The starting design is an 88-residue helical minibinder that lays its first two helices, and the loop between them, against a helix of the protein BolA from Gammaproteobacteria.

Target sequence: MDSVESQITFILNEHFNIENLEVINESYMHNVPINSETHFKLILVSDDFFNMSLIHRHKKIYLILEHLMKKIHALSIHAFTYDEYQKNNRSLESPNCKN

Starting design: SIEEVLETVVLMLKIAKKTNDREALRYVIEYVAEKFGTDPESVKKLKKIVEKKDVKVAIEAILEYLKKNSKDLSPEEVEKLAKKVREN

Folding the sequences together gives this model.
């Protein structure tokens, strides 16, 4: 039985030449049942994003994950080239969400 | 092209609504500001709404801004966009 996290990881690896990928289940930060897979933070580092604006990176990732979006209540996406990731590590901190 | 810009805005707003993704809304505000020359005070106001309001409320604020302030779009064109965003 594949988790939502595993399905995200598999699909992204099929579509990007990935330098680093973190798929973080943040469901526990919300008022949801334990072991829920509804809230994710995605950190994707790939030079496939070179010369691609931030909005177009988001668009591409959403289209790739389209069929999994039915299972996800919230998704925050942080897409970087390798050089951008090296410069912006501290900006990857999740917002504190409380219901 | 302007058509490609609008298609991108519609798609991102629909996804933000479906997944409750505030980051998508922040990127739409930046993109609209770049493409339509939005004044800094309006950008600041829209970003504040995205931080504080429900995602659906923030989406409507973005659409209303486009309707009132885009010289490239008629109010009728923006209402067509708004209908596409709301169809979900």
């Amino acid at each position: 039985m594949d988790s939502v996290e595993s399905q995200i990881t598999f699909i992204l690896n099929e579509h990007f030449n990935i330098e680093n990928l973190e798929v973080i289940n943040e469901s526990y930060m919300h008022n949801v049942p334990i072991n829920s897979e509804t809230h994710f933070k995605l950190i994707l580092v790939s030079d496939d994003f070179f010369n691609m604006s931030l909005i177009h990176r988001h668009k591409k990732i959403y289209l790739i994950l389209e069929h999994l979006m039915k299972k996800i209540h919230a998704l925050s996406i942080h897409a970087f080239t390798y050089d951008e990731y090296q410069k912006n590590n501290r900006s990857l901190e999740s917002p504190n969400c409380k219901n | 092209s302007i058509e490609e810009v609008l298609e991108t805005v519609v798609l991102m707003l629909k996804i933000a609504k479906k997944t409750n993704d505030r980051e998508a809304l922040r990127y739409v505000i930046e993109y609209v500001a770049e493409k339509f020359g939005t004044d800094p005070e309006s950008v600041k106001k829209l970003k504040k709404i995205v931080e504080k309001k429900d995602v659906k409320v923030a989406i409507e604020a973005i659409l209303e801004y486009l309707k009132k302030n885009s010289k490239d779009l008629s109010p009728e064109e923006v209402e067509k966009l708004a209908k596409k965003v709301r169809e979900n």

All structures and binding effects described here are predicted by computation, not measured.

On the binder's first helix, Thr8, Leu11 and Met12 gather around the target's Lys59, while Ile15 rests on Tyr62 and Lys18 on Met69. Asp21, in the loop, hydrogen-bonds to Tyr62. From the second helix, Tyr27 covers Leu54, Ile55 and His58, and Tyr31 covers Ile55 and His56. Throughout, residues numbered 54 to 79 are the target's, and all others are the binder's.

Round 1 makes the swap Y31R in the second helix, and the modelled interaction gets weaker. Tyr31 lies against the target's Ile55 and His56, whereas the arginine variant finds no reliable placement. A flexible, charged chain is probably a poor substitute for a ring beside an isoleucine.

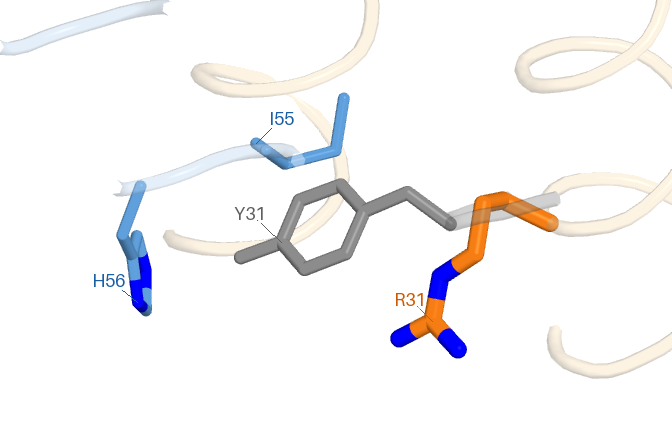
Y31R near the target's Ile55 and His56, with the old side chain gray, the new one orange and target residues blue. Throughout, dashed lines are the polar contacts of just the one model drawn; a bond that most other predictions lack is treated as absent in the text.

Round 2 combines D21N in the loop with E23K, Y27R and V28A in the second helix, and the calculation disfavors the set. No dependable complex emerges. Putting a charge where Tyr27 covers the target's Leu54 and Ile55 is one plausible cause, though the swaps cannot be separated.

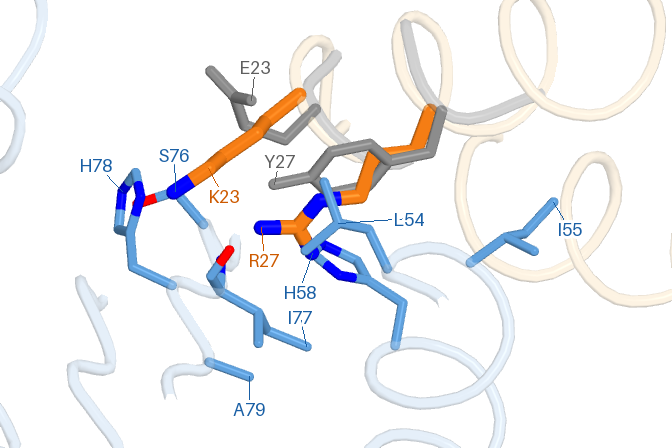
Y27R and E23K laid onto the earlier pose, near the target's Leu54, Ile55, His58 and His78.

Round 3 brings L11P, N20R, D21E and E23D, which together weaken the modelled interaction. The binder's position becomes uncertain. Proline may distort the first helix where Leu11 meets the target's Lys59 and Leu63, and the loop's hydrogen bond to Tyr62 may also suffer.

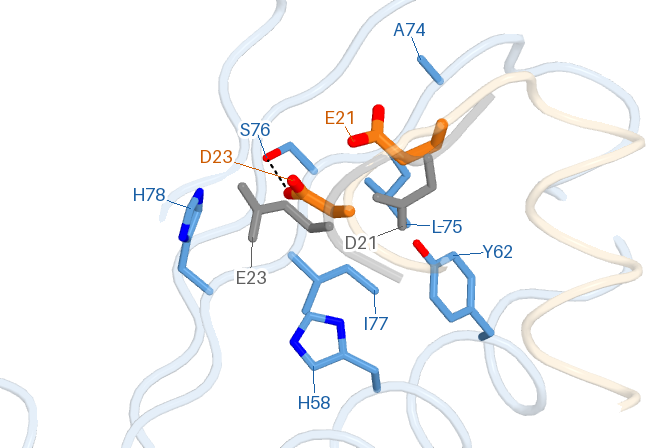
D21E and E23D near the target's His58, Tyr62 and Ala74 to His78.

Round 4 tests the loop swap D21G alone, and it is disfavored by the calculation. Glycine has no side chain to hydrogen-bond with the target's Tyr62, and the variant does not settle convincingly. Losing that anchor and loosening the loop could both contribute.

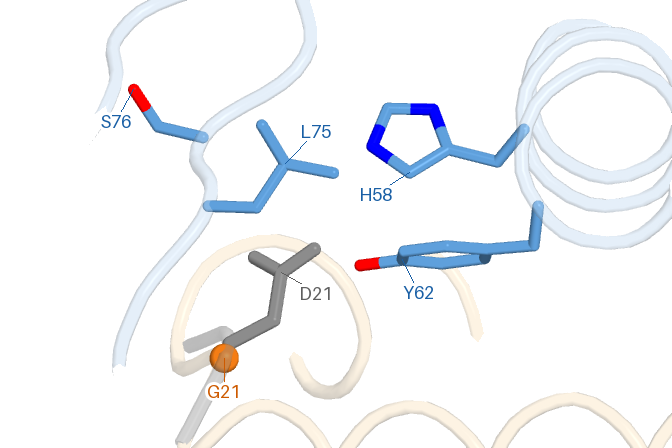
D21G laid onto the earlier pose, near the target's His58, Tyr62, Leu75 and Ser76.

With K35N in the second helix, round 5 leaves the modelled interaction essentially unchanged. Neither residue touches the target consistently. The binder's Thr19 and Asp21 pick up contacts with Leu75, without apparent benefit, and the starting sequence remains the working design.

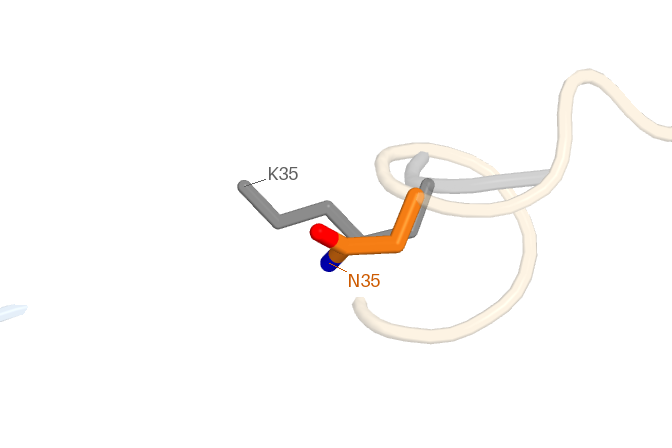
K35N, with no target residue close enough to be drawn.

Round 6 pairs T19F, at the end of the first helix, with E23D, and the modelled interaction gets stronger. Thr19 only grazes the target, but Phe19 settles on Tyr62 and Met69, natural partners for an aromatic ring. Position 23 stays in light contact, so the ring is the likelier contributor, although it is not tested alone. Both swaps enter the working design.

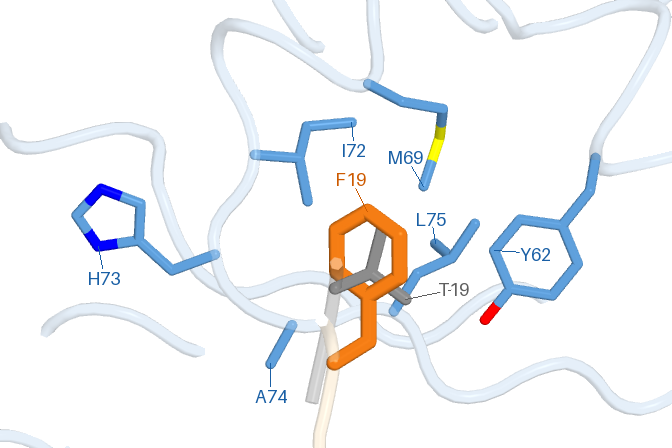
T19F near the target's Tyr62, Met69 and Ile72 to Leu75.

Round 7 tries A24L in the second helix, and the calculation shows no clear preference. Leucine reaches the target's His58 and Tyr62, where alanine only brushes His58. However, Phe19 loses Tyr62, and Met12 and Asp21 lose His58, so gains and losses may cancel. The swap is not kept.

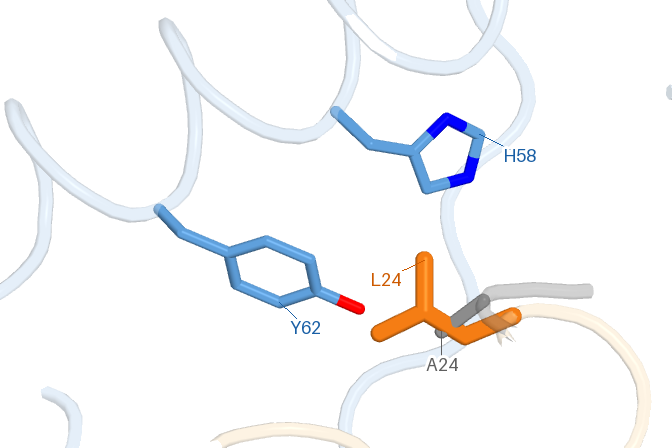
A24L beside the target's His58 and Tyr62.

Round 8 makes L11D, M12V and I15L in the first helix and D21Q in the loop, and the calculation favors them by a wide margin. The binder shifts on the target. Asp11 adds a salt bridge to Lys59, which leucine could only lean against. The smaller Val12 keeps Ile55 and Lys59 but lets go of His58, and Leu15 reaches Leu63 as well as Tyr62.

Gln21 trades the aspartate's hydrogen bonds with His58 and Tyr62 for bonds to the backbone of Ile72, His73 and Leu75, and lies against Tyr62, Met69 and Ala74. Its longer side chain ends in an amide that can both donate and accept, which suits exposed backbone. Elsewhere, the binder's Thr8 bonds to His56 and Lys18 pairs with Glu66. The credit cannot be divided, and all four swaps carry forward.

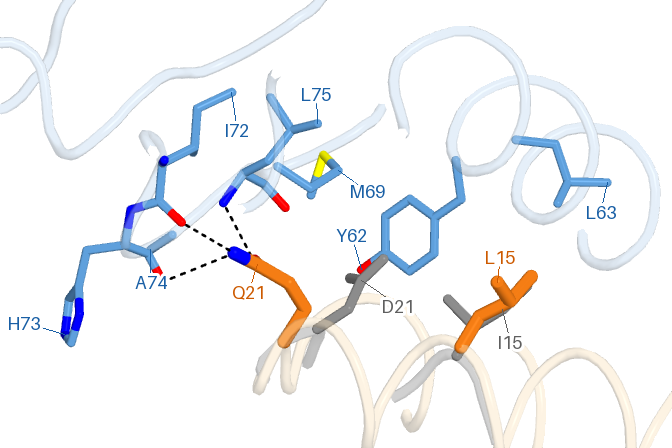
D21Q and I15L, with the old binder laid onto the new pose, near the target's Tyr62, Leu63, Met69 and Ile72 to Leu75.

Round 9 changes the loop and its flanks with F19Q, N20T, D23I and A24F, and the modelled interaction weakens. Gln19 gives up the ring's hold on the target's Tyr62, Glu66 and Met69, reaching only Ala74. Ile23 cannot make the hydrogen bonds that Asp23 now forms with His58 and the Ile77 backbone. The binder moves, and Thr8 loses His56. New backbone bonds from Thr20 and broader packing by Phe24 apparently do not compensate.

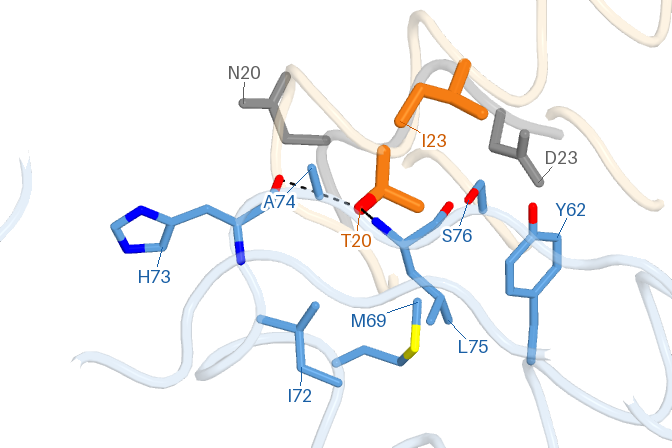
D23I and N20T near the target's Tyr62, Met69 and Ile72 to Ser76.

Round 10 introduces K18R, Y27V and R86Y, a combination the calculation favors. Arg18 preserves the salt bridge to the target's Glu66. Val27 covers Leu54, Ile55 and His58 as tyrosine does, but without the bond to the Ile77 backbone. Tyr86, in the fifth helix, makes no lasting contact, and Leu15 slips off Tyr62. These contacts do not explain the gain. All three swaps join the working design.

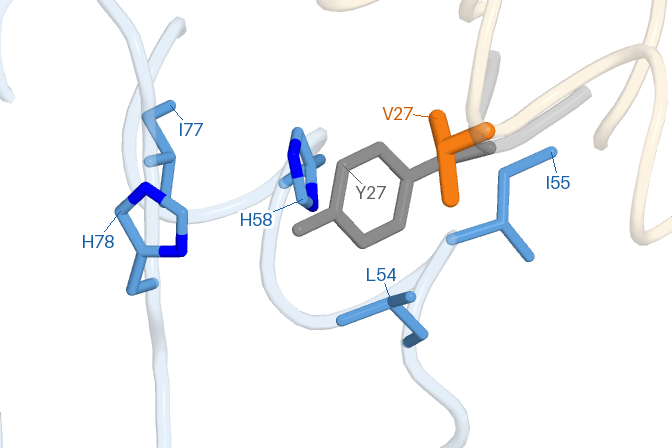
Y27V near the target's Leu54, Ile55, His58, Ile77 and His78.

In round 11, T8D in the first helix makes the modelled interaction much weaker. Aspartate still touches the target's Ile55 and hydrogen-bonds to His56, but no longer packs against the histidine. Farther off, Phe19 loses Tyr62 and Gln21 loses Ala74. A charge in place of threonine's methyl-bearing side chain may be costly so close to Ile55.

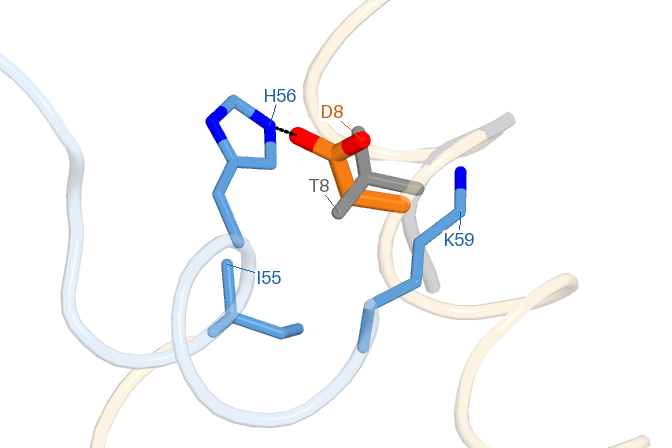
T8D near the target's Ile55, His56 and Lys59.

Round 12 tries F19Y, and the modelled interaction holds about level. Tyrosine keeps the target's Met69 but not Tyr62 or Glu66. Arg18 loses its salt bridge while Leu15 regains Tyr62. Either ring seems acceptable, and the working design keeps phenylalanine.

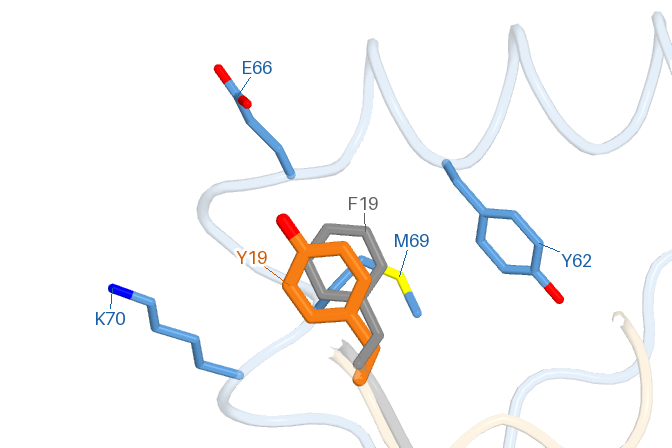
F19Y near the target's Tyr62, Glu66, Met69 and Lys70.

Round 13 puts D23N and Y31I into the second helix, and the calculation strongly disfavors the pair. No trustworthy arrangement is found. Asparagine removes the charge from a residue bonded to the target's His58 and Ile77 backbone, while isoleucine removes the ring on Ile55. Either could be responsible.

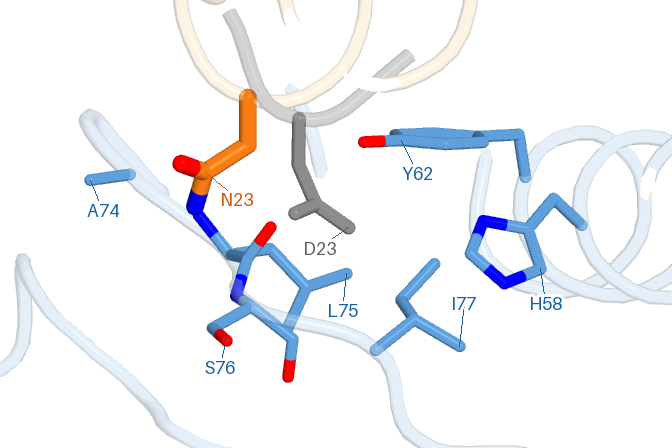
D23N near the target's His58, Tyr62 and Ala74 to Ile77.

With F19K and V27L in round 14, the modelled interaction becomes far weaker. Leu27 meets the same target residues as valine. Lys19, though, leaves Tyr62, Glu66 and Met69 for His73 and the Ile72 backbone, while Arg18 loses Glu66 and Gln21 loses Tyr62. This points toward the missing ring, without isolating it.

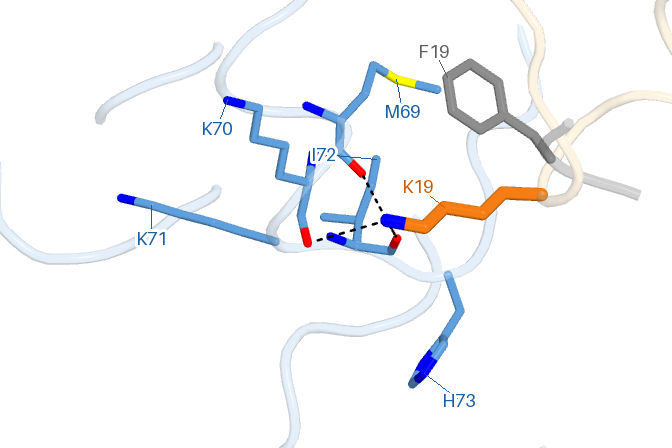
F19K, with the old binder laid onto the new pose, near the target's Met69 to His73.

Round 15 combines T8Y, Q21Y, D23L and Y31V, and is heavily disfavored by the calculation. The complex cannot be placed with confidence. Thr8, Gln21 and Asp23 all hydrogen-bond to the target, and their bulkier, more hydrophobic replacements probably cannot reproduce that geometry. The ring on Ile55 goes too.

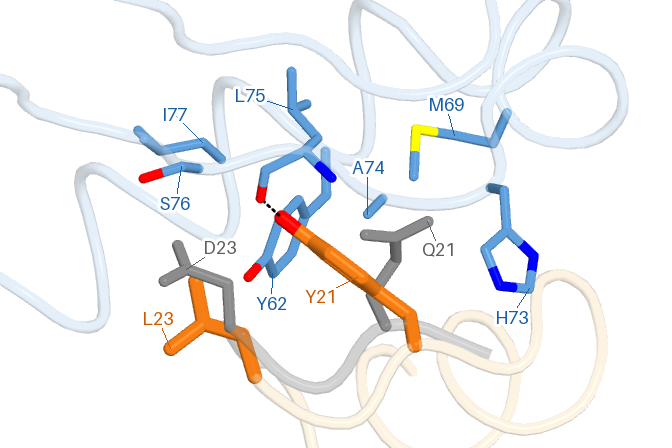
Q21Y and D23L near the target's Tyr62, Met69 and His73 to Ile77.

Round 16 returns to A24L, and the modelled interaction strengthens. Ala24 touches the target's Tyr62, with a backbone hydrogen bond, whereas leucine spans both His58 and Tyr62. Neighboring Asp23 adds a hydrogen bond to Tyr62 and packs against it and Leu75. Unlike in round 7, the other binder residues keep their contacts, perhaps because the shifted pose accommodates leucine. The swap is kept.

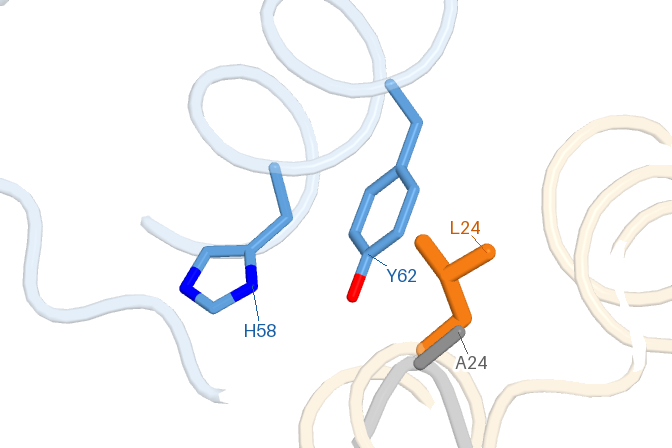
A24L between the target's His58 and Tyr62.

That variant is the best overall, with a confidently modelled interface and a predicted interaction far stronger than the start's. It carries L11D, M12V, I15L, K18R, T19F, D21Q, E23D, A24L, Y27V and R86Y.

Final design: SIEEVLETVVDVLKLAKRFNQRDLLRVVIEYVAEKFGTDPESVKKLKKIVEKKDVKVAIEAILEYLKKNSKDLSPEEVEKLAKKVYEN

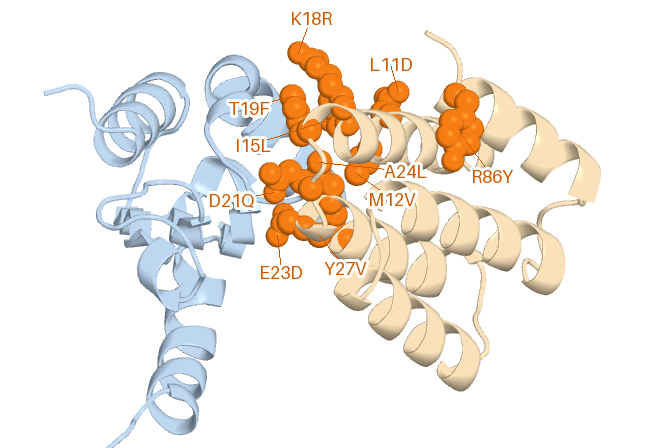
The whole final complex, with the target pale blue, the binder pale orange and side chains that differ from the start as orange spheres.

Against BolA, the predictions favor hydrophobic cover along the target helix, with polar anchors beside it. The patch around Leu54 and Ile55 takes compact valines at binder positions 12 and 27, tyrosine at 31, and threonine at 8, which also bonds to His56. Leucine at 15 meets Leu63, an aromatic ring at 19 covers Met69, and leucine at 24 spans His58 and Tyr62 when its surroundings allow. Aspartate at 11 pairs with Lys59, and a basic residue at 18 with Glu66. Glutamine at 21 and aspartate at 23 bond to the target's backbone from Ile72 to Ile77. Most of these choices are supported only in combination.

The clearest things to avoid, each disfavored alone, are aspartate at 8, arginine at 31 and glycine at 21. Grouped swaps also argue against losing the ring at 19 or replacing the polar anchors at 21 and 23 with hydrophobic side chains.